Researcher: A phenylalanine on a target loop, with an arginine and a glutamate just before it, marks this site on an ABC transporter ATP-binding protein.

The target is: MSADLLELRNIRVAYGRAQVLRGISLTMAAGSIVTVIGANGAGKTTLLNAIMGVIPVSGTILYDGMPMPASIEARVAAGLSLVPERRELFATMSVEDNIELGGFLRPAAERLVTRQMLYERFPRLAERRKQLAGTLSGGERQMLALARALMSRPRLLLLDEPSLGLAPRIVIDILEIVSELRKTGVSILLVEQNARAALEIADHGYLVELGEIRRSGPASQLSHDPALMESYLGLMPQ

The starting 69-residue minibinder is: DKERYKELIKKLKEELKEFNPEVEEEVREEVKDEDLSEEEVEEIIEFMQKLFSAGFTIYLIILEKLINQ

Backbone model:
């Protein structure tokens, strides 16, 4: 029996005459990390927003073997959670208030337990829980956005370039958290421009170029393809 | 608690009110040298506003559902 949590069949998105996604097909096993890799403008953010139902699409989305619920709120109730590229924190609300917002579809007693677990995992957020989100560093803001998304206890976590613009140590921390989440059974769809780091933690990868899948396969196979790493996705020598 | 949700909805709408014009300004600056009609520019603005406000939009939709329960 296939244990695919997510299946996309021929997903297309256009605005006016511009085609952004040109027939994306992708599958994702439950409890896996799948990464979508591509340059800026390849359609990565559009893909995540299509899965969340924020933008209209054609094609088919199956979730846990059934058609994806039509409304955004039903998708969130079914276990989808998004960490947007720009984080979209409420700068004039406290750290704790931002975290609580992520769990509002969950019962209050559950939110209390989940929040405590997140404060144990993110002690810098616990220390700053009464501080306004707008005063946090970039790394702290990324951790807050992730903690907020986890308050819903998602089945499927969508991460939009979570490492963008962050120091290498923070990137390592984020990817370690993603690995830990996978081990607890959370499925993670990670879009990244940095192919090497994403492929090191992923089970499978998809290369997207100009709204189309160009390559796909096990992450280990993609990461050992010198033509892929050298010619298109490039890693900067240190 | 409907009163708390109403307060949060107000804050979310204020965030979107400030955010969406910023996206429009960025799009118009990015495309000012392109040969595009005003209708085409507006389509790009609408699309980009949806992309860059997805998180705020999702939370607003959730809170509005909770209010109406």

How do they meet?

Modeller: The binder's first helix lies against target F90, M93 and F104, while its second runs from target Y15 past E88 to L105. All structures and outcomes here are computed, and none is measured. Each candidate is compared with the template, the best design so far.

Researcher: What do the binder mutations L12I and A54H do?

Modeller: Predicted affinity decreases sharply. I12 still meets target F90. Where alanine rested on target V54, histidine also reaches N49, L82 and P84, but nearby binder residues lose contacts. Crowding is plausible, though the mutations aren't separated.

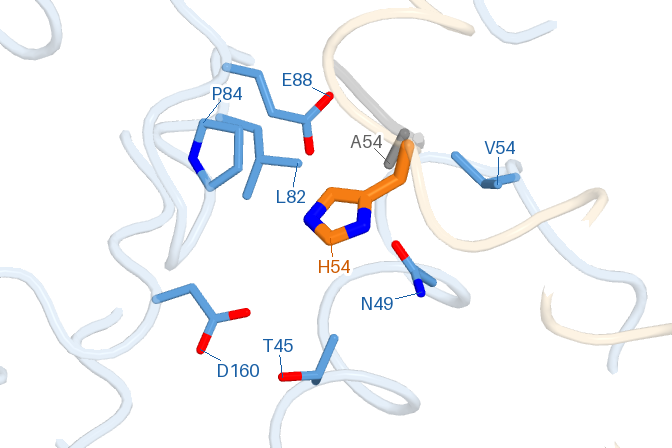
A54H near target N49, V54, L82 and P84, with the old side chain gray, the new one orange and target residues blue. These views use one predicted model apiece and draw its polar contacts as dashes; only those that persist from model to model count as bonds in the text.

Researcher: And L12S with E43K?

Modeller: Computed binding goes down. S12 still touches target F90, and K43 lies against target Y15, which glutamate only grazed. Serine may suit an aromatic neighbour less well than leucine, but either mutation could be responsible.

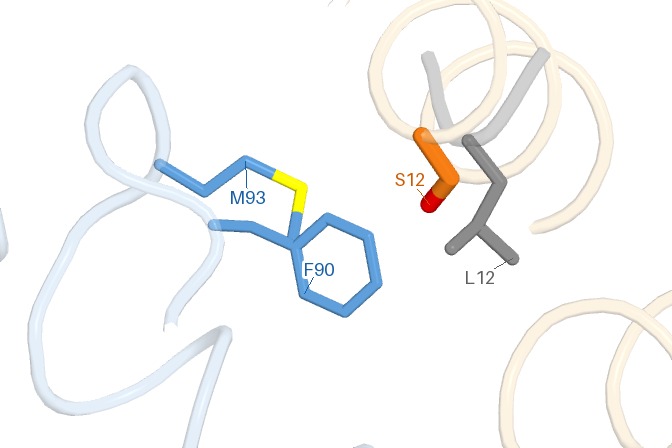
L12S beside target F90 and M93.

Researcher: What about G55Q and Y59H?

Modeller: That candidate comes out far behind in the prediction. Q55 keeps the backbone hydrogen bond to target E88 and adds a side chain against P84 and R148. H59 retains target L101 but loses G102 and the hydrogen bond to R148. The binder shifts, perhaps to accommodate glutamine where glycine sat.

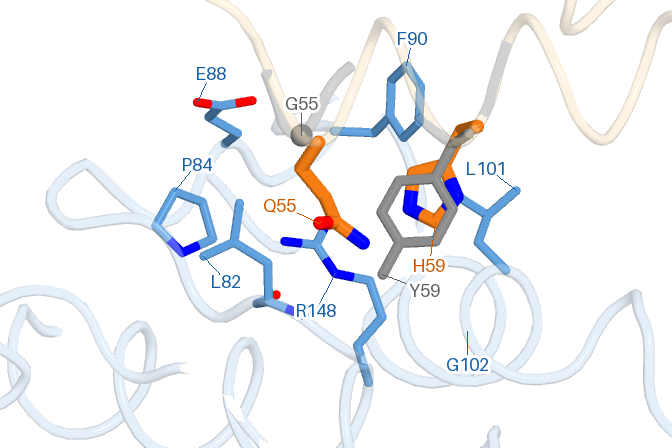
G55Q and Y59H among target P84, E88, L101 and R148.

Researcher: How do E40A and L63T fare?

Modeller: Predicted binding is reduced. A40 gives up the salt bridge to target R17, and T63 meets target F104 with a smaller, more polar side chain. Either could account for the drop.

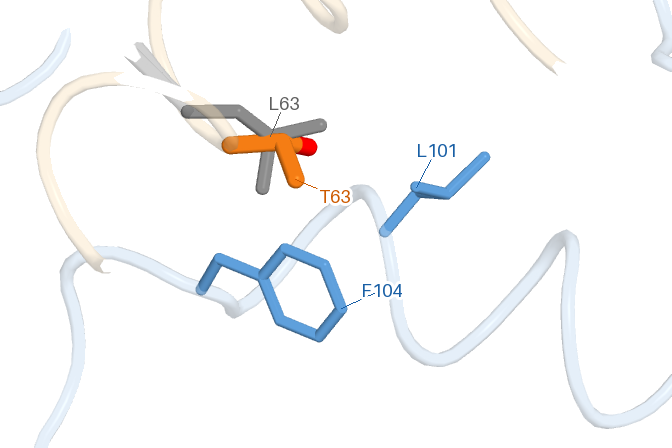
L63T beside target L101 and F104.

Researcher: What happens with L8F and I44R?

Modeller: Predicted affinity increases, and this becomes the template. Leucine touched target M93 and F104; F8 also reaches F90, D97 and L101, probably filling this largely hydrophobic patch better. R44 stays against target Y15 and adds a hydrogen bond to it, so both may contribute.

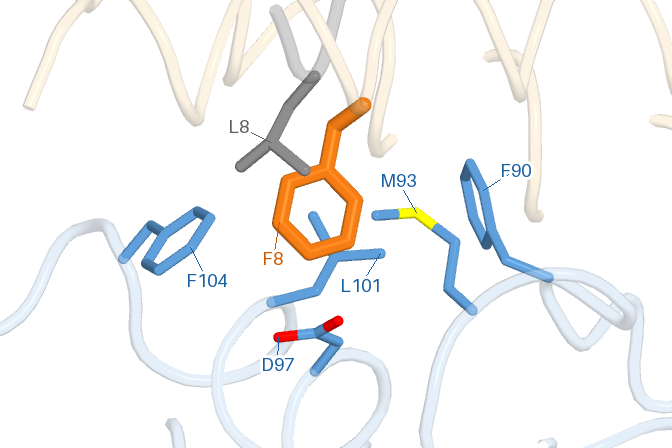
L8F among target F90, M93, D97, L101 and F104.

Researcher: And E15A with F56N?

Modeller: Predicted binding is essentially unchanged, so the template stays. A15 loses a hydrogen bond to the backbone of target A91. N56 leaves target F90 but keeps the backbone bond to E88 and gains another hydrogen bond there, which may compensate.

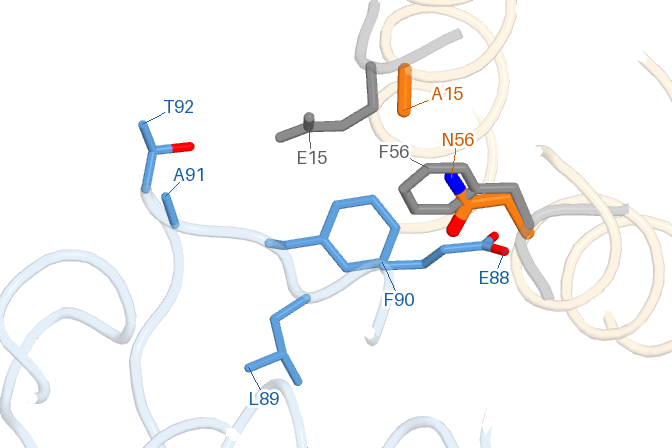
F56N and E15A along the target loop from E88 to T92.

Researcher: What about F47L and K50Q?

Modeller: The pair is predicted to be harmless, without improving on the template. F47 spanned target V13, Y15, V20 and I55, whereas leucine keeps only Y15. Q50 lets go of target V54 and I55. The contacts don't explain why these losses are tolerated.

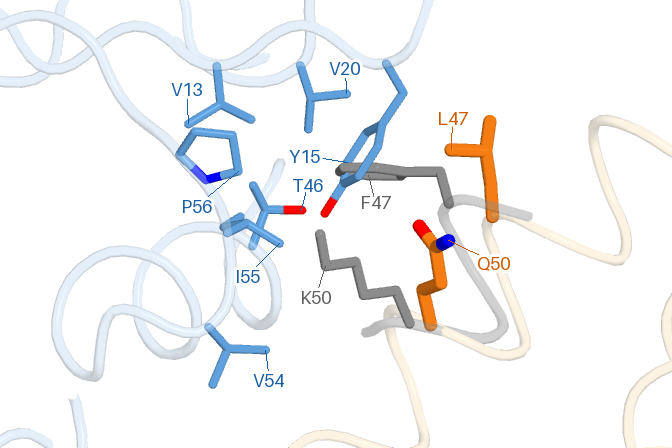
F47L and K50Q near target V13, Y15, V20, V54 and I55.

Researcher: What do E15M and E43A do?

Modeller: Computed binding goes up, and both carry forward. M15 trades the hydrogen bond to target A91 for contact with F90, whose ring should suit a flexible, nonpolar side chain. A43, like the glutamate, only brushes target Y15. Methionine offers the clearer explanation, but its effect isn't isolated.

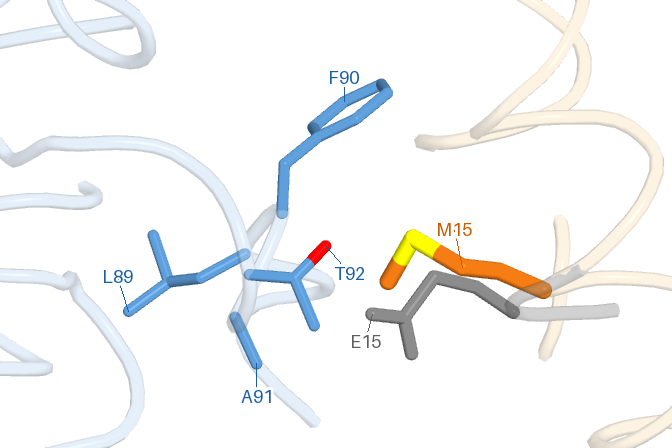
E15M beside target L89, F90, A91 and T92.

Researcher: How about D1E with Y59H?

Modeller: It comes out level with the template in the prediction and isn't kept. E1 forms a salt bridge with target R111, where aspartate had no steady partner. H59 touches target L101 and R148 without tyrosine's hydrogen bond. This points toward G55Q as the earlier problem, although the template differs and E1 could mask a cost.

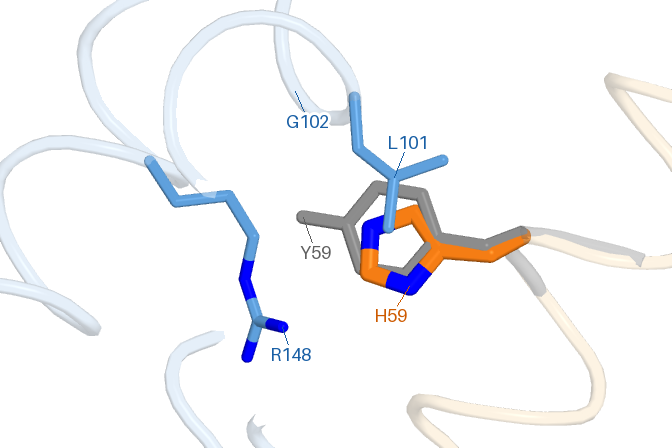
Y59H beside target L101, G102 and R148.

Researcher: And L12G with A54K?

Modeller: Predicted affinity decreases by a wide margin. G12 nearly loses target F90, and glycine tends to destabilize helices. K54 extends to target N49, L82 and P84 and forms a salt bridge with D160, yet binder F47 and L51 lose contacts. As with histidine, the bulk may displace its neighbours.

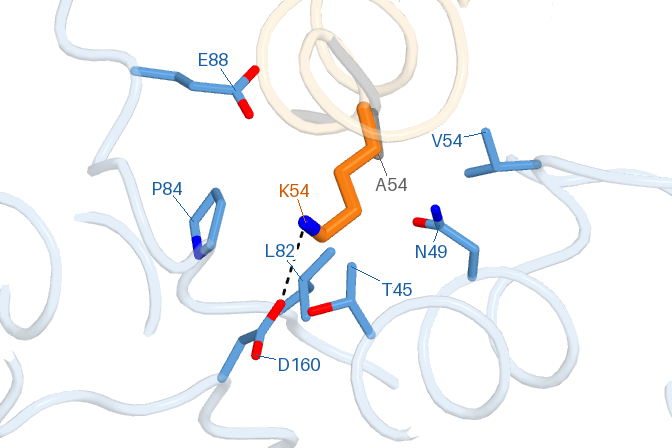
A54K among target N49, V54, L82, P84 and D160.

Researcher: What happens with E22Q and F52R?

Modeller: They are predicted to be helpful together, and join the template. Residue 22 has no steady target contact before or after. R52 lies against target R86 as phenylalanine did, now bringing like charges close. Binder R44 regains its hydrogen bond to target Y15, but the contacts don't readily explain the gain.

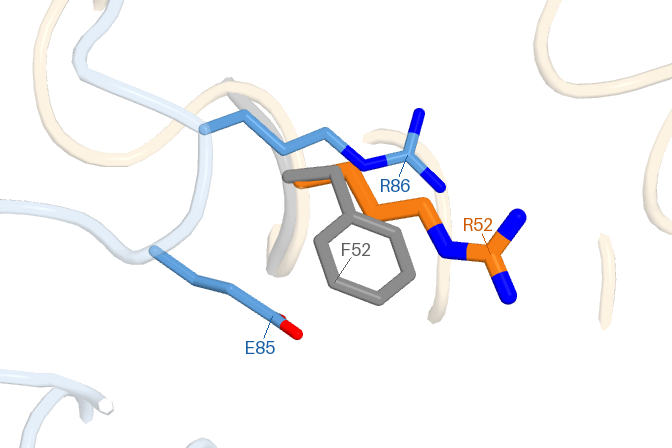
F52R beside target E85 and R86.

Researcher: What about S53G and A54N?

Modeller: Computed binding goes down. Residue 53 only skims target E88 either way. N54 gains a hydrogen bond to target N49, while binder L51 loses its backbone bond to that residue and binder F56 leaves target F90. Asparagine may compete with its neighbour, or glycine may loosen the helix.

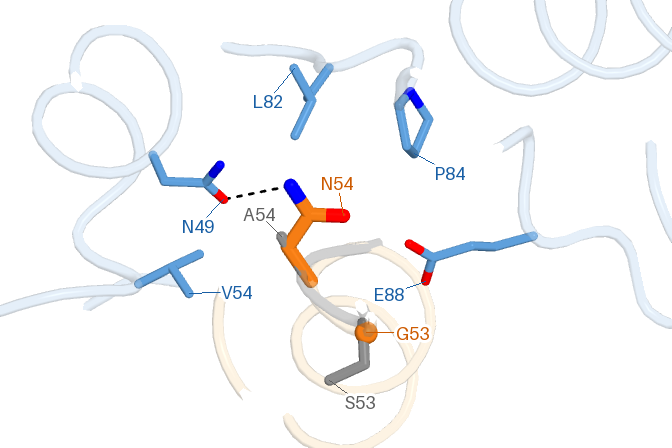
A54N and S53G near target N49, V54 and E88.

Researcher: How do K11M and L51A fare?

Modeller: The candidate comes out behind in the prediction. M11 preserves lysine's contacts with target F90 and M93. Leucine nestled against target T45, T46, N49 and I55, with a backbone bond to N49, whereas A51 hardly reaches the surface. That loss is the likelier cause.

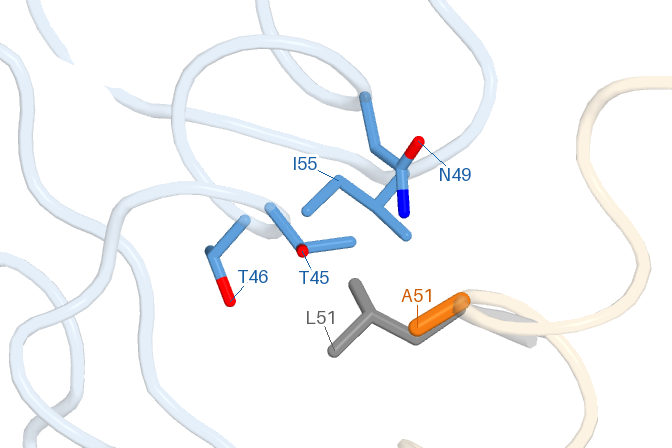
L51A near target T45, T46, N49 and I55.

Researcher: And L12A with S53E?

Modeller: Predicted binding stays about the same, so neither is kept. A12 still touches target F90, and E53 remains at the fringe of target E88, though binder L51 loses its backbone bond to target N49. Position 12 apparently needs little bulk in this template.

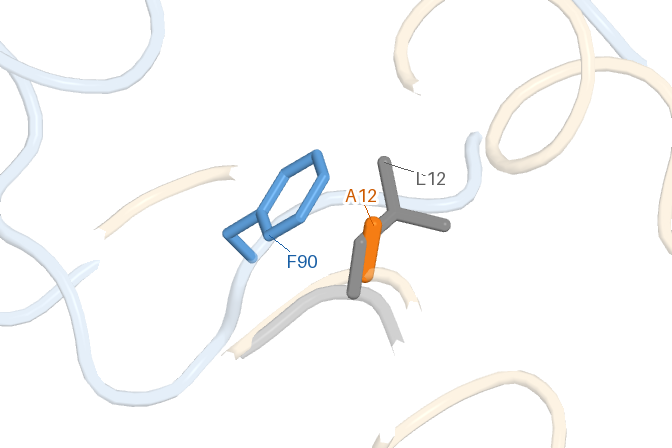
L12A beside target F90.

Researcher: What do F8Y and K11Y do?

Modeller: Predicted affinity holds steady, and the template stands. Both tyrosines keep the earlier contacts and add hydrogen bonds to the target backbone, Y8 at D97 and Y11 at A91. Binder M15 loses target F90, which may offset them.

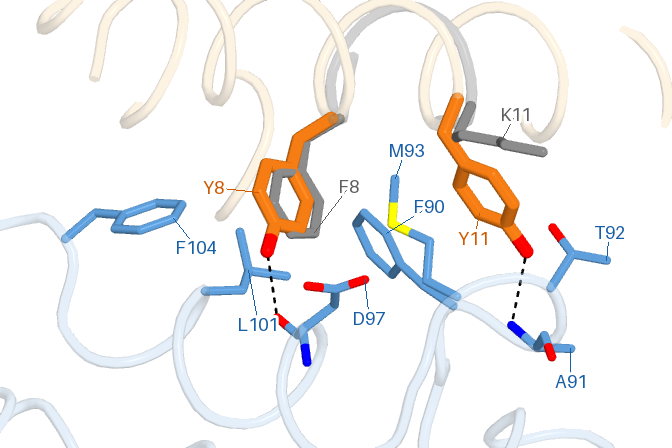
F8Y and K11Y among target F90, A91, M93, D97 and F104.

Researcher: Which design is best overall?

Modeller: The one carrying L8F, E15M, E22Q, E43A, I44R and F52R. Its predicted binding is greatly improved over the start, and its modelled interface is confident.

Its sequence is: DKERYKEFIKKLKEMLKEFNPQVEEEVREEVKDEDLSEEEVEARIEFMQKLRSAGFTIYLIILEKLINQ

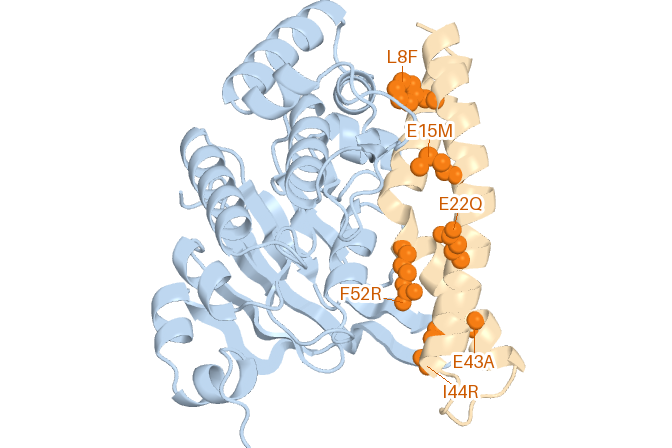
The whole final complex, with the target pale blue, the binder pale orange and side chains that differ from the start as orange spheres.

Researcher: What does this target want from a binder?

Modeller: Allowing for the paired mutations, the predictions favor an aromatic residue at binder position 8, spanning target F90, M93, L101 and F104, with methionine at 15 beside F90. They also favor arginine at 44 against target Y15 and leucine at 51 by target T45 and N49. Binder I58, I61, I62 and L66 form a hydrophobic face in the model, though they go untested. Positions 47, 50, 56 and 59 appear more forgiving.

Above all, the predictions favor keeping binder A54 and G55 small, where the backbone bonds to target E88. Every candidate enlarging either falls behind, even with a new hydrogen bond or salt bridge. They also caution against serine or glycine at 12, and against giving up E40 and L63 together.